Client: The target is the phospholipid N-methyltransferase from Celerinatantimonas.

Target sequence: MPENQSLFRRLTAPMSAFFQINFIHSKILFARQFLSTPRTVGAIAPSSRFLARKMVEQIDFNSARCIVEIGPGTGVFTDLLIKRRSDHCEIILIETNEVFVQQLNERYGHLDNVRIIHDSGEKINLYKMKYGIEHIDYIVSGIPFSSLPAQVSTNILSTVNKALSPNGRFILFQYSLMKVKTITTWFDITFIERSWANLPPAYVFTCRSKQIQS

Starting minibinder: QSIIVIILEAILEELLPSHNKVLKKLAKFFNSKDDDEEEEEELLKEDEEYSSAIMTVMALIEAASQ

Co-folded model of the target and the binder:
Amino acid sequence: MPENQSLFRRLTAPMSAFFQINFIHSKILFARQFLSTPRTVGAIAPSSRFLARKMVEQIDFNSARCIVEIGPGTGVFTDLLIKRRSDHCEIILIETNEVFVQQLNERYGHLDNVRIIHDSGEKINLYKMKYGIEHIDYIVSGIPFSSLPAQVSTNILSTVNKALSPNGRFILFQYSLMKVKTITTWFDITFIERSWANLPPAYVFTCRSKQIQS
Amino acid sequence: QSIIVIILEAILEELLPSHNKVLKKLAKFFNSKDDDEEEEEELLKEDEEYSSAIMTVMALIEAASQ
């Protein structure tokens, strides 16, 4: 009987706070390891999974019919995209690195409605036409955008602006606010969030194409 | 389970929403065509200050939890 209910609520308030703190603590601990440990190619780090969740958080998987990922690498974001997509959603992976293309084919090449393309993300519109894709609802950058050479990043922004549906979203991450003015040449930023599990913490941007007058 | 951790968590619960408000202001500023360098510098400084405070509180919670 319920004299324990009022006491239970008083006890559970600190326990809820305790669970929040342990979650934050694990993010801080991982960030320290990330800074002090040399990264190995192909390793899946806990911060990659937390960033992946932030990167797909704004995606409406119930309505999305086509999602493109640029530079998926080993597929950390790709795993969530495929897990959460509806059965009819096309996933297009565009990757320049031949070793990563081979790994992506081994992992995902058997799946329906998944296409793995060995090419530059600058070529999205070529493949949109080739596959008869009417609408690209989301384009996700699987690599930190600020790490790209300036000409490549500018070409990708221009290409994504053209390829994306009017209500579609471009989702990218960076470790600083550098290049944000370049991004806003082509896009309106609808949402900025921090992923604290990284050191430095990542900025996650959700963007909508600006209309270019002709 | 220390009183210090409880206080630090309460501080963090205030800092995170306040920082989100700064991020919303940054998005609005960057979307505008206004090149007010003073406003940009102030918003970037505010973002850095909240980020530093949040990281400091997270580190203190870790230290106090050992």

Consultant: All structures and binding outcomes here are computed, not measured, and may be mistaken.

Client: In the binder's first helix, His19 rests against the target's Arg194 and Trp196. Does mutating histidine 19 to arginine improve binding?

Consultant: No, the prediction is a large regression. The variant has no reliable bound structure. Arginine probably suffers from losing the aromatic ring and bringing a positive charge next to Arg194.

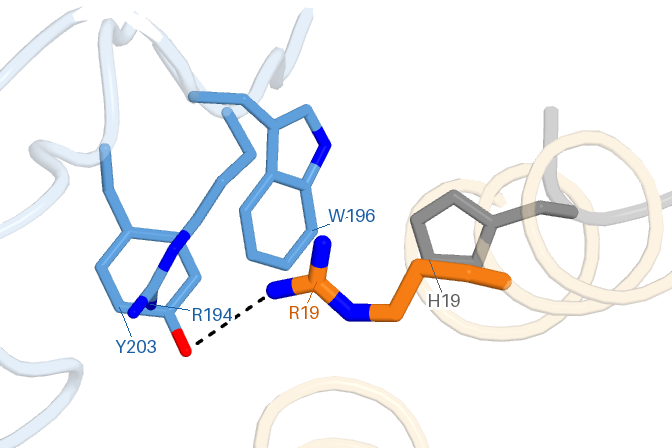
Histidine 19 to arginine, with the old side chain gray, the new one orange, and target residues Arg194, Trp196 and Tyr203 blue. These views use one predicted model apiece and draw its polar contacts as dashes; a bond that most other predictions lack is treated as absent in the text.

Client: Binder Leu23, a turn along, touches the target's Ile192, Glu193 and Tyr203. Does leucine 23 to glutamine raise, lower or preserve binding?

Consultant: It lowers predicted binding sharply, leaving the binder's placement uncertain. A polar amide is likely a poor match for the greasy surfaces of Ile192 and Tyr203.

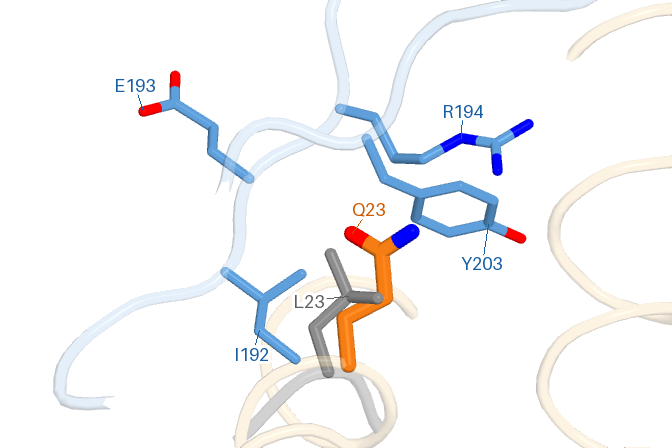
Leucine 23 to glutamine, with target residues Ile192, Glu193 and Tyr203.

Client: Against that same patch, is leucine 23 to phenylalanine favourable or unfavourable?

Consultant: Strongly unfavourable, as modelled, again without a dependable complex. Phenylalanine is hydrophobic too, so this site seems to need leucine's size and shape as well.

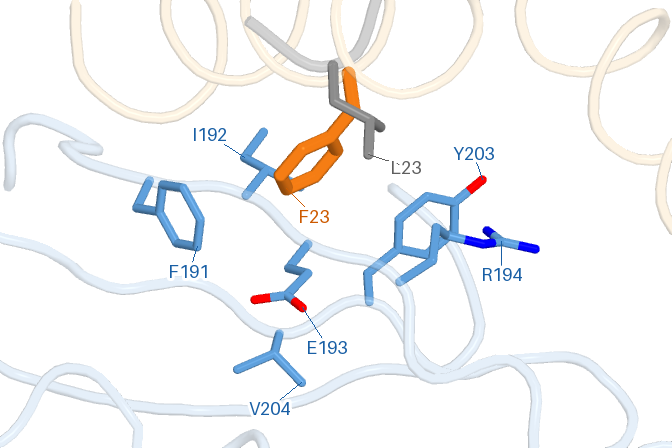
Leucine 23 to phenylalanine, near target residues Ile192, Glu193 and Tyr203.

Client: Leu12, in the binder's first helix, only grazes target Ile24. Is leucine 12 to phenylalanine an upgrade?

Consultant: More of a predicted sidegrade, so leucine stays. The binder shifts and the ring finds no lasting partner, suggesting a peripheral position.

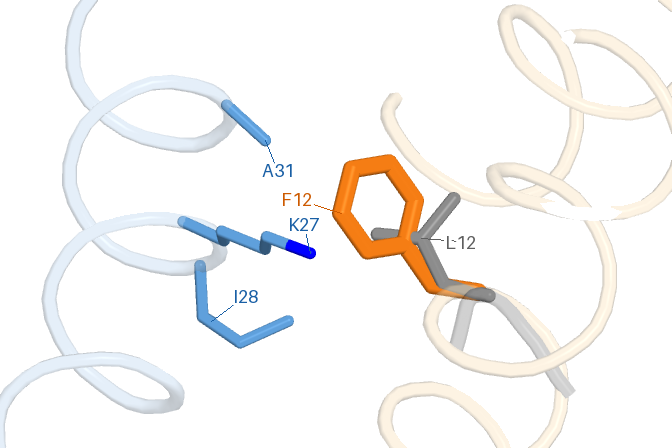
Leucine 12 to phenylalanine, with target residues Lys27, Ile28 and Ala31.

Client: Binder Asn31 touches target Asp188 and Ile189, hydrogen bonding to the latter's backbone. In the second helix, Glu40 forms a salt bridge with target Lys181, while Ile61 has no steady partner. Would asparagine 31 to tyrosine, glutamate 40 to asparagine and isoleucine 61 to leucine together hurt the binder's grip?

Consultant: Yes, binding is expected to weaken greatly, and no trustworthy arrangement emerges. Losing the hydrogen bond and salt bridge is a plausible cause, though the mutations cannot be judged separately.

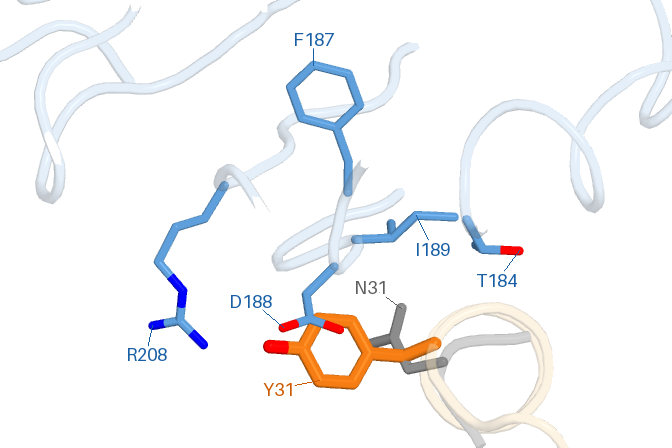
Asparagine 31 to tyrosine, near target residues Thr184, Asp188 and Ile189.

Client: The binder's terminal Gln1 has no regular contact, first-helix Glu9 touches target Ile21, and Leu23 lies on the target's Ile192 patch. Is combining glutamine 1 to methionine, glutamate 9 to glutamine and leucine 23 to phenylalanine an improvement?

Consultant: No, a large computed regression, with no convincing placement. Phenylalanine 23 did similar damage alone, so it is the likeliest cause.

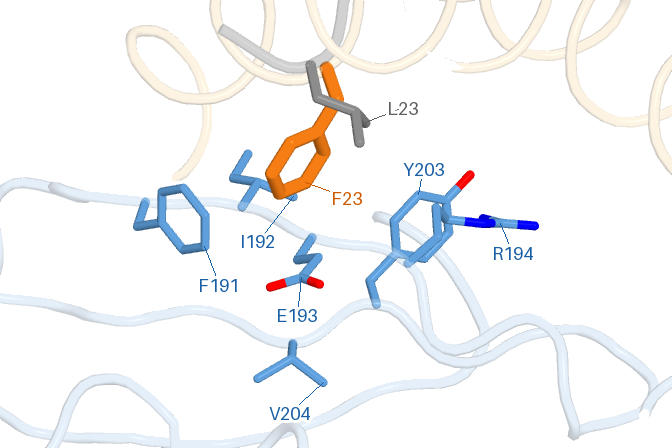
Leucine 23 to phenylalanine, with target residues Phe191, Ile192 and Tyr203.

Client: Ala27, in the binder's first helix, sits against target Ile189 and Ile192. Is alanine 27 to isoleucine an upgrade when paired with glutamate 9 to lysine, beside target Ile21?

Consultant: No, the predictions make it a sidegrade, and it is dropped. Ile27 keeps both neighbours and adds target Phe191. However, the binder moves, Lys9 has no stable contact, and Leu23 leaves target Glu193. Gains and losses may cancel.

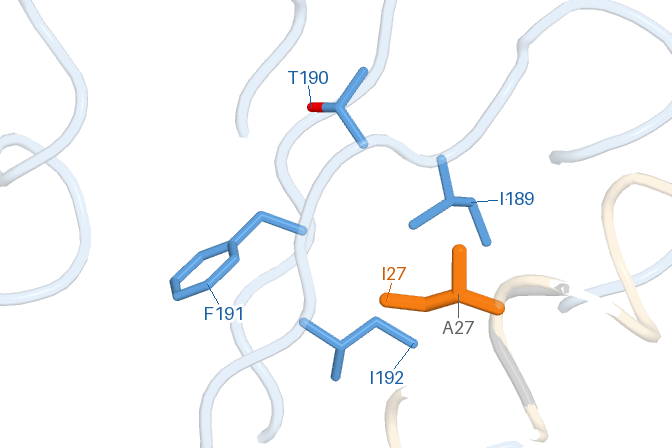
Alanine 27 to isoleucine, with target residues Ile189, Phe191 and Ile192.

Client: Lys21, in the same helix, makes no sustained contact with the target. Is lysine 21 to glutamate favourable or unfavourable?

Consultant: Favourable in the predictions, and this becomes the working design. The binder repositions, but Glu21 also lacks a partner, so contacts do not explain the gain.

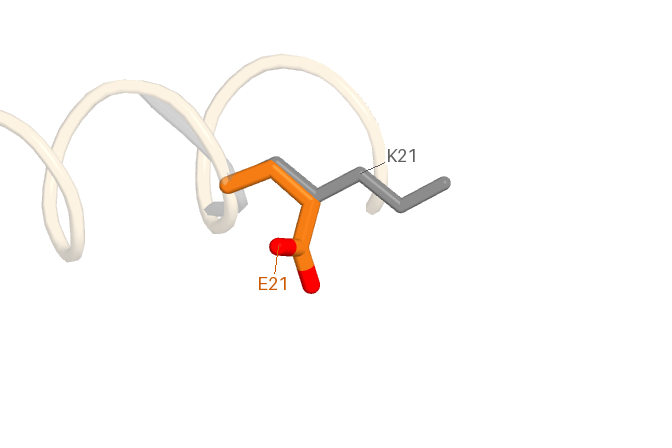
Lysine 21 to glutamate, with no target residue close enough to draw.

Client: Phe30, late in the binder's first helix, leans on target Val180. Would phenylalanine 30 to tyrosine hurt the grip?

Consultant: No, predicted binding holds steady, and phenylalanine stays. In a shifted complex, Tyr30 touches target Val180 and Lys181, and its backbone hydrogen bonds to target Thr184. The ring common to both residues probably does the useful work.

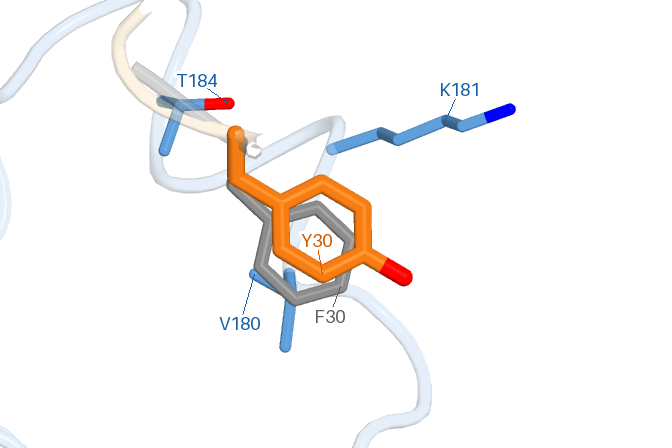
Phenylalanine 30 to tyrosine, with target residues Val180, Lys181 and Thr184.

Client: In the binder's second helix, Ile54 touches target Trp196. Glu62 initially paired with target Arg32 but has no steady partner in the working design. Does isoleucine 54 to alanine with glutamate 62 to glutamine weaken the hold?

Consultant: Yes, modelled binding weakens. Ala54 still reaches Trp196, and binder Asp47 gains target Leu177 as the complex adjusts. Alanine likely covers less of the tryptophan ring, although the lost charge at position 62 could also matter.

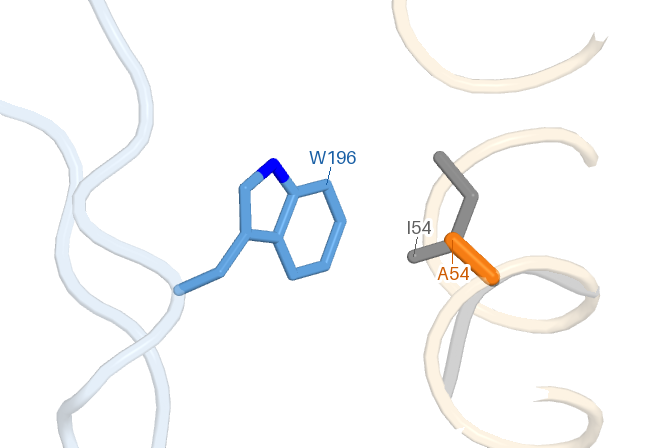
Isoleucine 54 to alanine, beside target Trp196.

Client: Binder Asn31 still touches target Asp188 and bonds to the backbone of Ile189. Does asparagine 31 to threonine alone represent an improvement?

Consultant: No, a severe predicted regression. The binder shifts, and Thr31 retains only Asp188. Shorter and branched, threonine apparently cannot reach the strand backbone as asparagine's amide does.

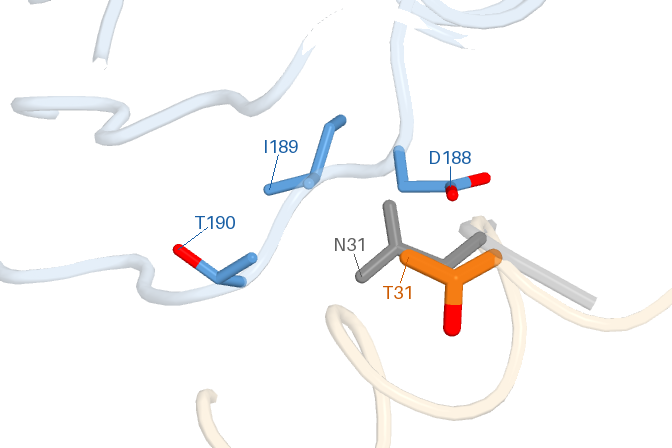
Asparagine 31 to threonine, with target residues Asp188, Ile189 and Thr190.

Client: Binder Ile6, in the first helix, has no settled contact, and Ala27 touches target Ile189 and Ile192. Second-helix Ser51 hydrogen bonds to target Arg194 and touches Trp196. Do isoleucine 6 to arginine, alanine 27 to glutamine and serine 51 to threonine raise, lower or preserve binding?

Consultant: They raise predicted binding, and all three join the working design. Gln27 keeps alanine's neighbours and hydrogen bonds to the backbone of target Ile189 and Thr190. Thr51 retains serine's contacts, while Arg6 stays unengaged. As the binder moves, its Leu23 gains Arg194 and its Met55 loses Trp196. The new backbone bonds are an attractive explanation, but no variant isolates them.

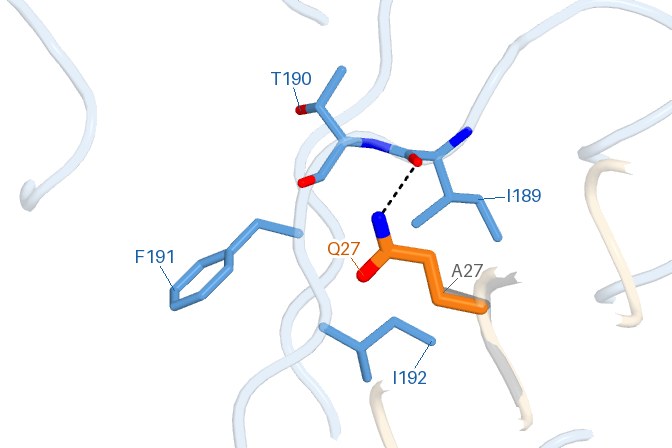
Alanine 27 to glutamine, with target residues Ile189, Thr190 and Ile192.

Client: Lys33, in the binder's connecting loop, lies near the similarly charged target Lys210. Binder Ala10 and terminal Gln66 lack steady partners. Are alanine 10 to leucine, lysine 33 to arginine and glutamine 66 to asparagine an upgrade?

Consultant: No, a computed sidegrade, and none is kept. Arg33 hydrogen bonds to the target's Thr184, Thr185 and Lys181 backbone, while the other two remain unengaged. The charge near Lys210 persists, and a shift separates binder Leu23 from target Arg194, perhaps offsetting the new bonds.

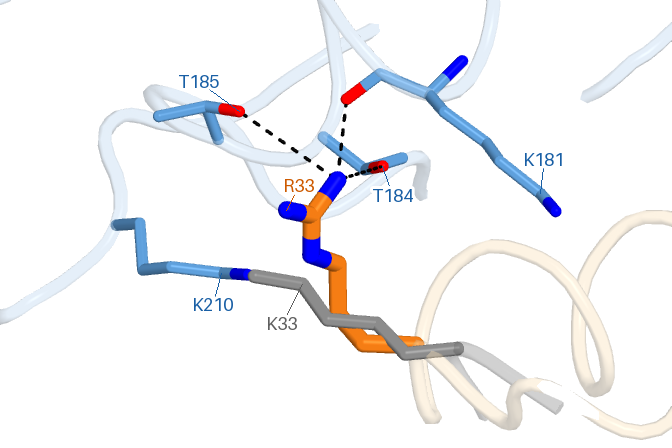
Lysine 33 to arginine, with target residues Lys181, Thr184, Thr185 and Lys210.

Client: Binder Asp47, in the second helix, touches and hydrogen bonds to target Tyr203. His19 still meets target Arg194 and Trp196, and Ala10 is free. Would alanine 10 to glutamate, histidine 19 to asparagine and aspartate 47 to asparagine hurt the grip?

Consultant: Yes, predicted binding falls steeply, with no credible bound arrangement. Removing the ring at 19 or the charge at 47 could each disturb the region around Arg194, but the blame cannot be divided.

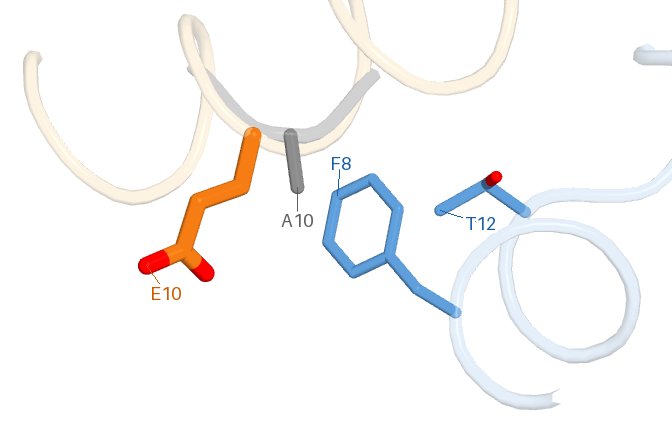
Alanine 10 to glutamate, with target residues Phe8 and Thr12.

Client: Binder His19 has those same partners, and second-helix Ala53 has none that last. Is histidine 19 to tyrosine with alanine 53 to methionine an improvement?

Consultant: Yes, a predicted improvement, and both enter the working design. Tyr19 keeps target Arg194 and Trp196 and adds a hydrogen bond to the arginine, while Met53 reaches target Phe19. The binder resettles, its Met55 regaining Trp196 and its Leu23 losing Arg194 and Tyr203. A ring that can hydrogen bond seems suited to position 19, and methionine's length suits a distant hydrophobic partner. Either or both may be responsible.

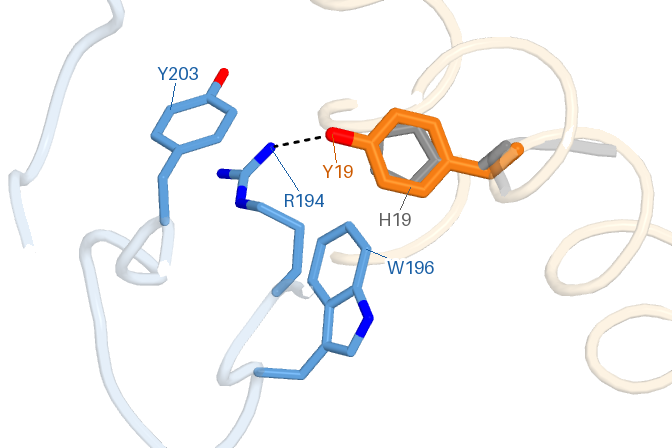
Histidine 19 to tyrosine, with target residues Arg194, Trp196 and Tyr203.

Client: In the binder, first-helix Leu16 lies against target Trp196, and second-helix Ser52 has no consistent contact. Does leucine 16 to lysine with serine 52 to alanine improve binding?

Consultant: No, modelled binding is neither better nor worse, so neither is kept. After a shift, Lys16 only brushes Trp196 and Ala52 remains free. Other binder residues around that tryptophan may make up for the loss.

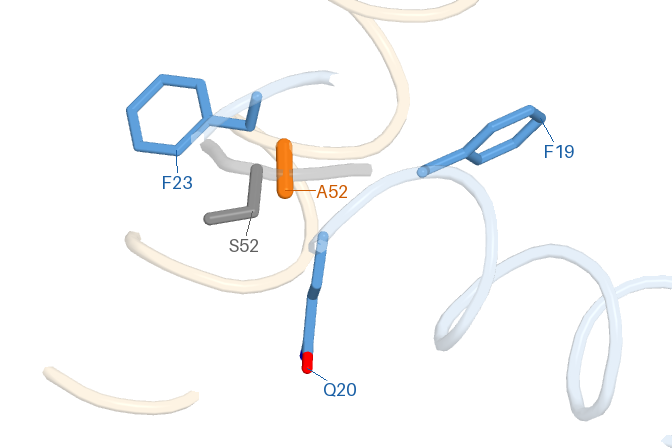
Serine 52 to alanine, with target residues Phe19, Gln20 and Phe23.

Client: Binder Lys33 now bonds to the backbone of target Thr184, still near Lys210, and Glu40 keeps its salt bridge to target Lys181. Do lysine 33 to arginine and glutamate 40 to glutamine raise, lower or preserve binding?

Consultant: They are expected to preserve it, and the working design stands. The binder shifts, with Arg33 bonding to Thr184 and the Lys181 backbone while remaining near Lys210. Gln40 hydrogen bonds to Lys181, so a neutral partner may suffice there, at least alongside Arg33.

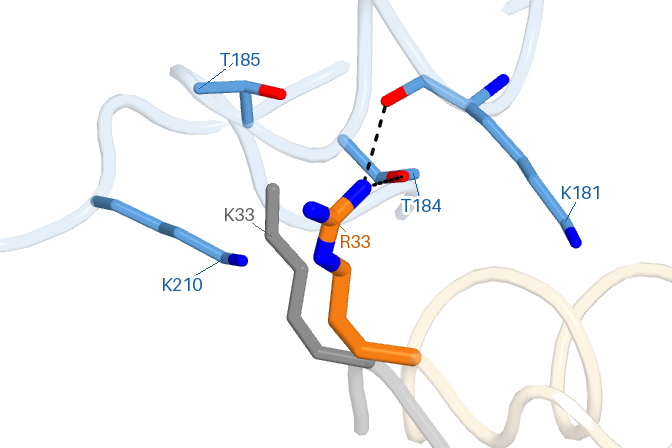
Lysine 33 to arginine, near target residues Lys181, Thr184 and Lys210.

Client: Which design comes out best overall?

Consultant: The one combining isoleucine 6 to arginine, histidine 19 to tyrosine, lysine 21 to glutamate, alanine 27 to glutamine, serine 51 to threonine and alanine 53 to methionine. Its predicted binding is far better than the starting design's, and its interface is confidently modelled.

Final sequence: QSIIVRILEAILEELLPSYNEVLKKLQKFFNSKDDDEEEEEELLKEDEEYTSMIMTVMALIEAASQ

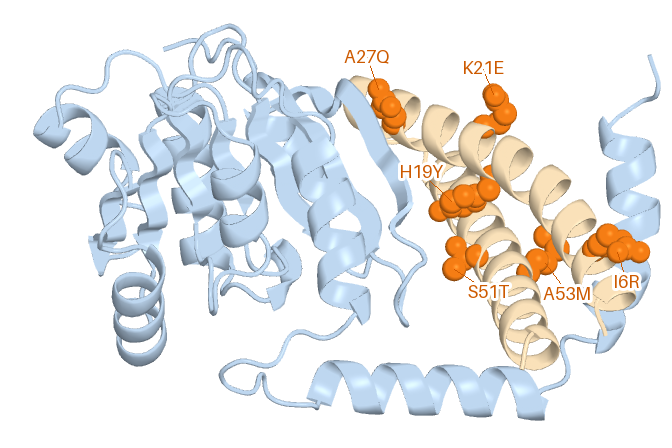
The whole final complex, with the target pale blue, the binder pale orange, and side chains that differ from the start as orange spheres.

Client: What does this target want from a binder?

Consultant: The predictions favour a first helix fitted closely to the target's strands. That means an aromatic ring at binder position 19 against target Arg194 and Trp196, leucine at 23 against Ile192, and amides at 27 and 31 that reach the backbone around Ile189. The evidence is most direct for Leu23 and Asn31, since Tyr19 and Gln27 arrive with other mutations.

In the second helix, the favoured design surrounds target Trp196 with Thr51 and the hydrophobic Ile54, Met55 and Met58, and extends Met53 to target Phe19. Binder Asp47 pairs with target Arg194 and Tyr203, and Glu40 with target Lys181. Binder positions 12, 16, 30 and 33 look more tolerant.

The predictions argue against arginine at 19, glutamine or phenylalanine at 23 and threonine at 31, and less directly against trimming Ile54 or neutralizing Asp47. Extra contacts alone are a poor guide: several variants add hydrogen bonds without a predicted gain, while Glu21 helps with no steady contact at all.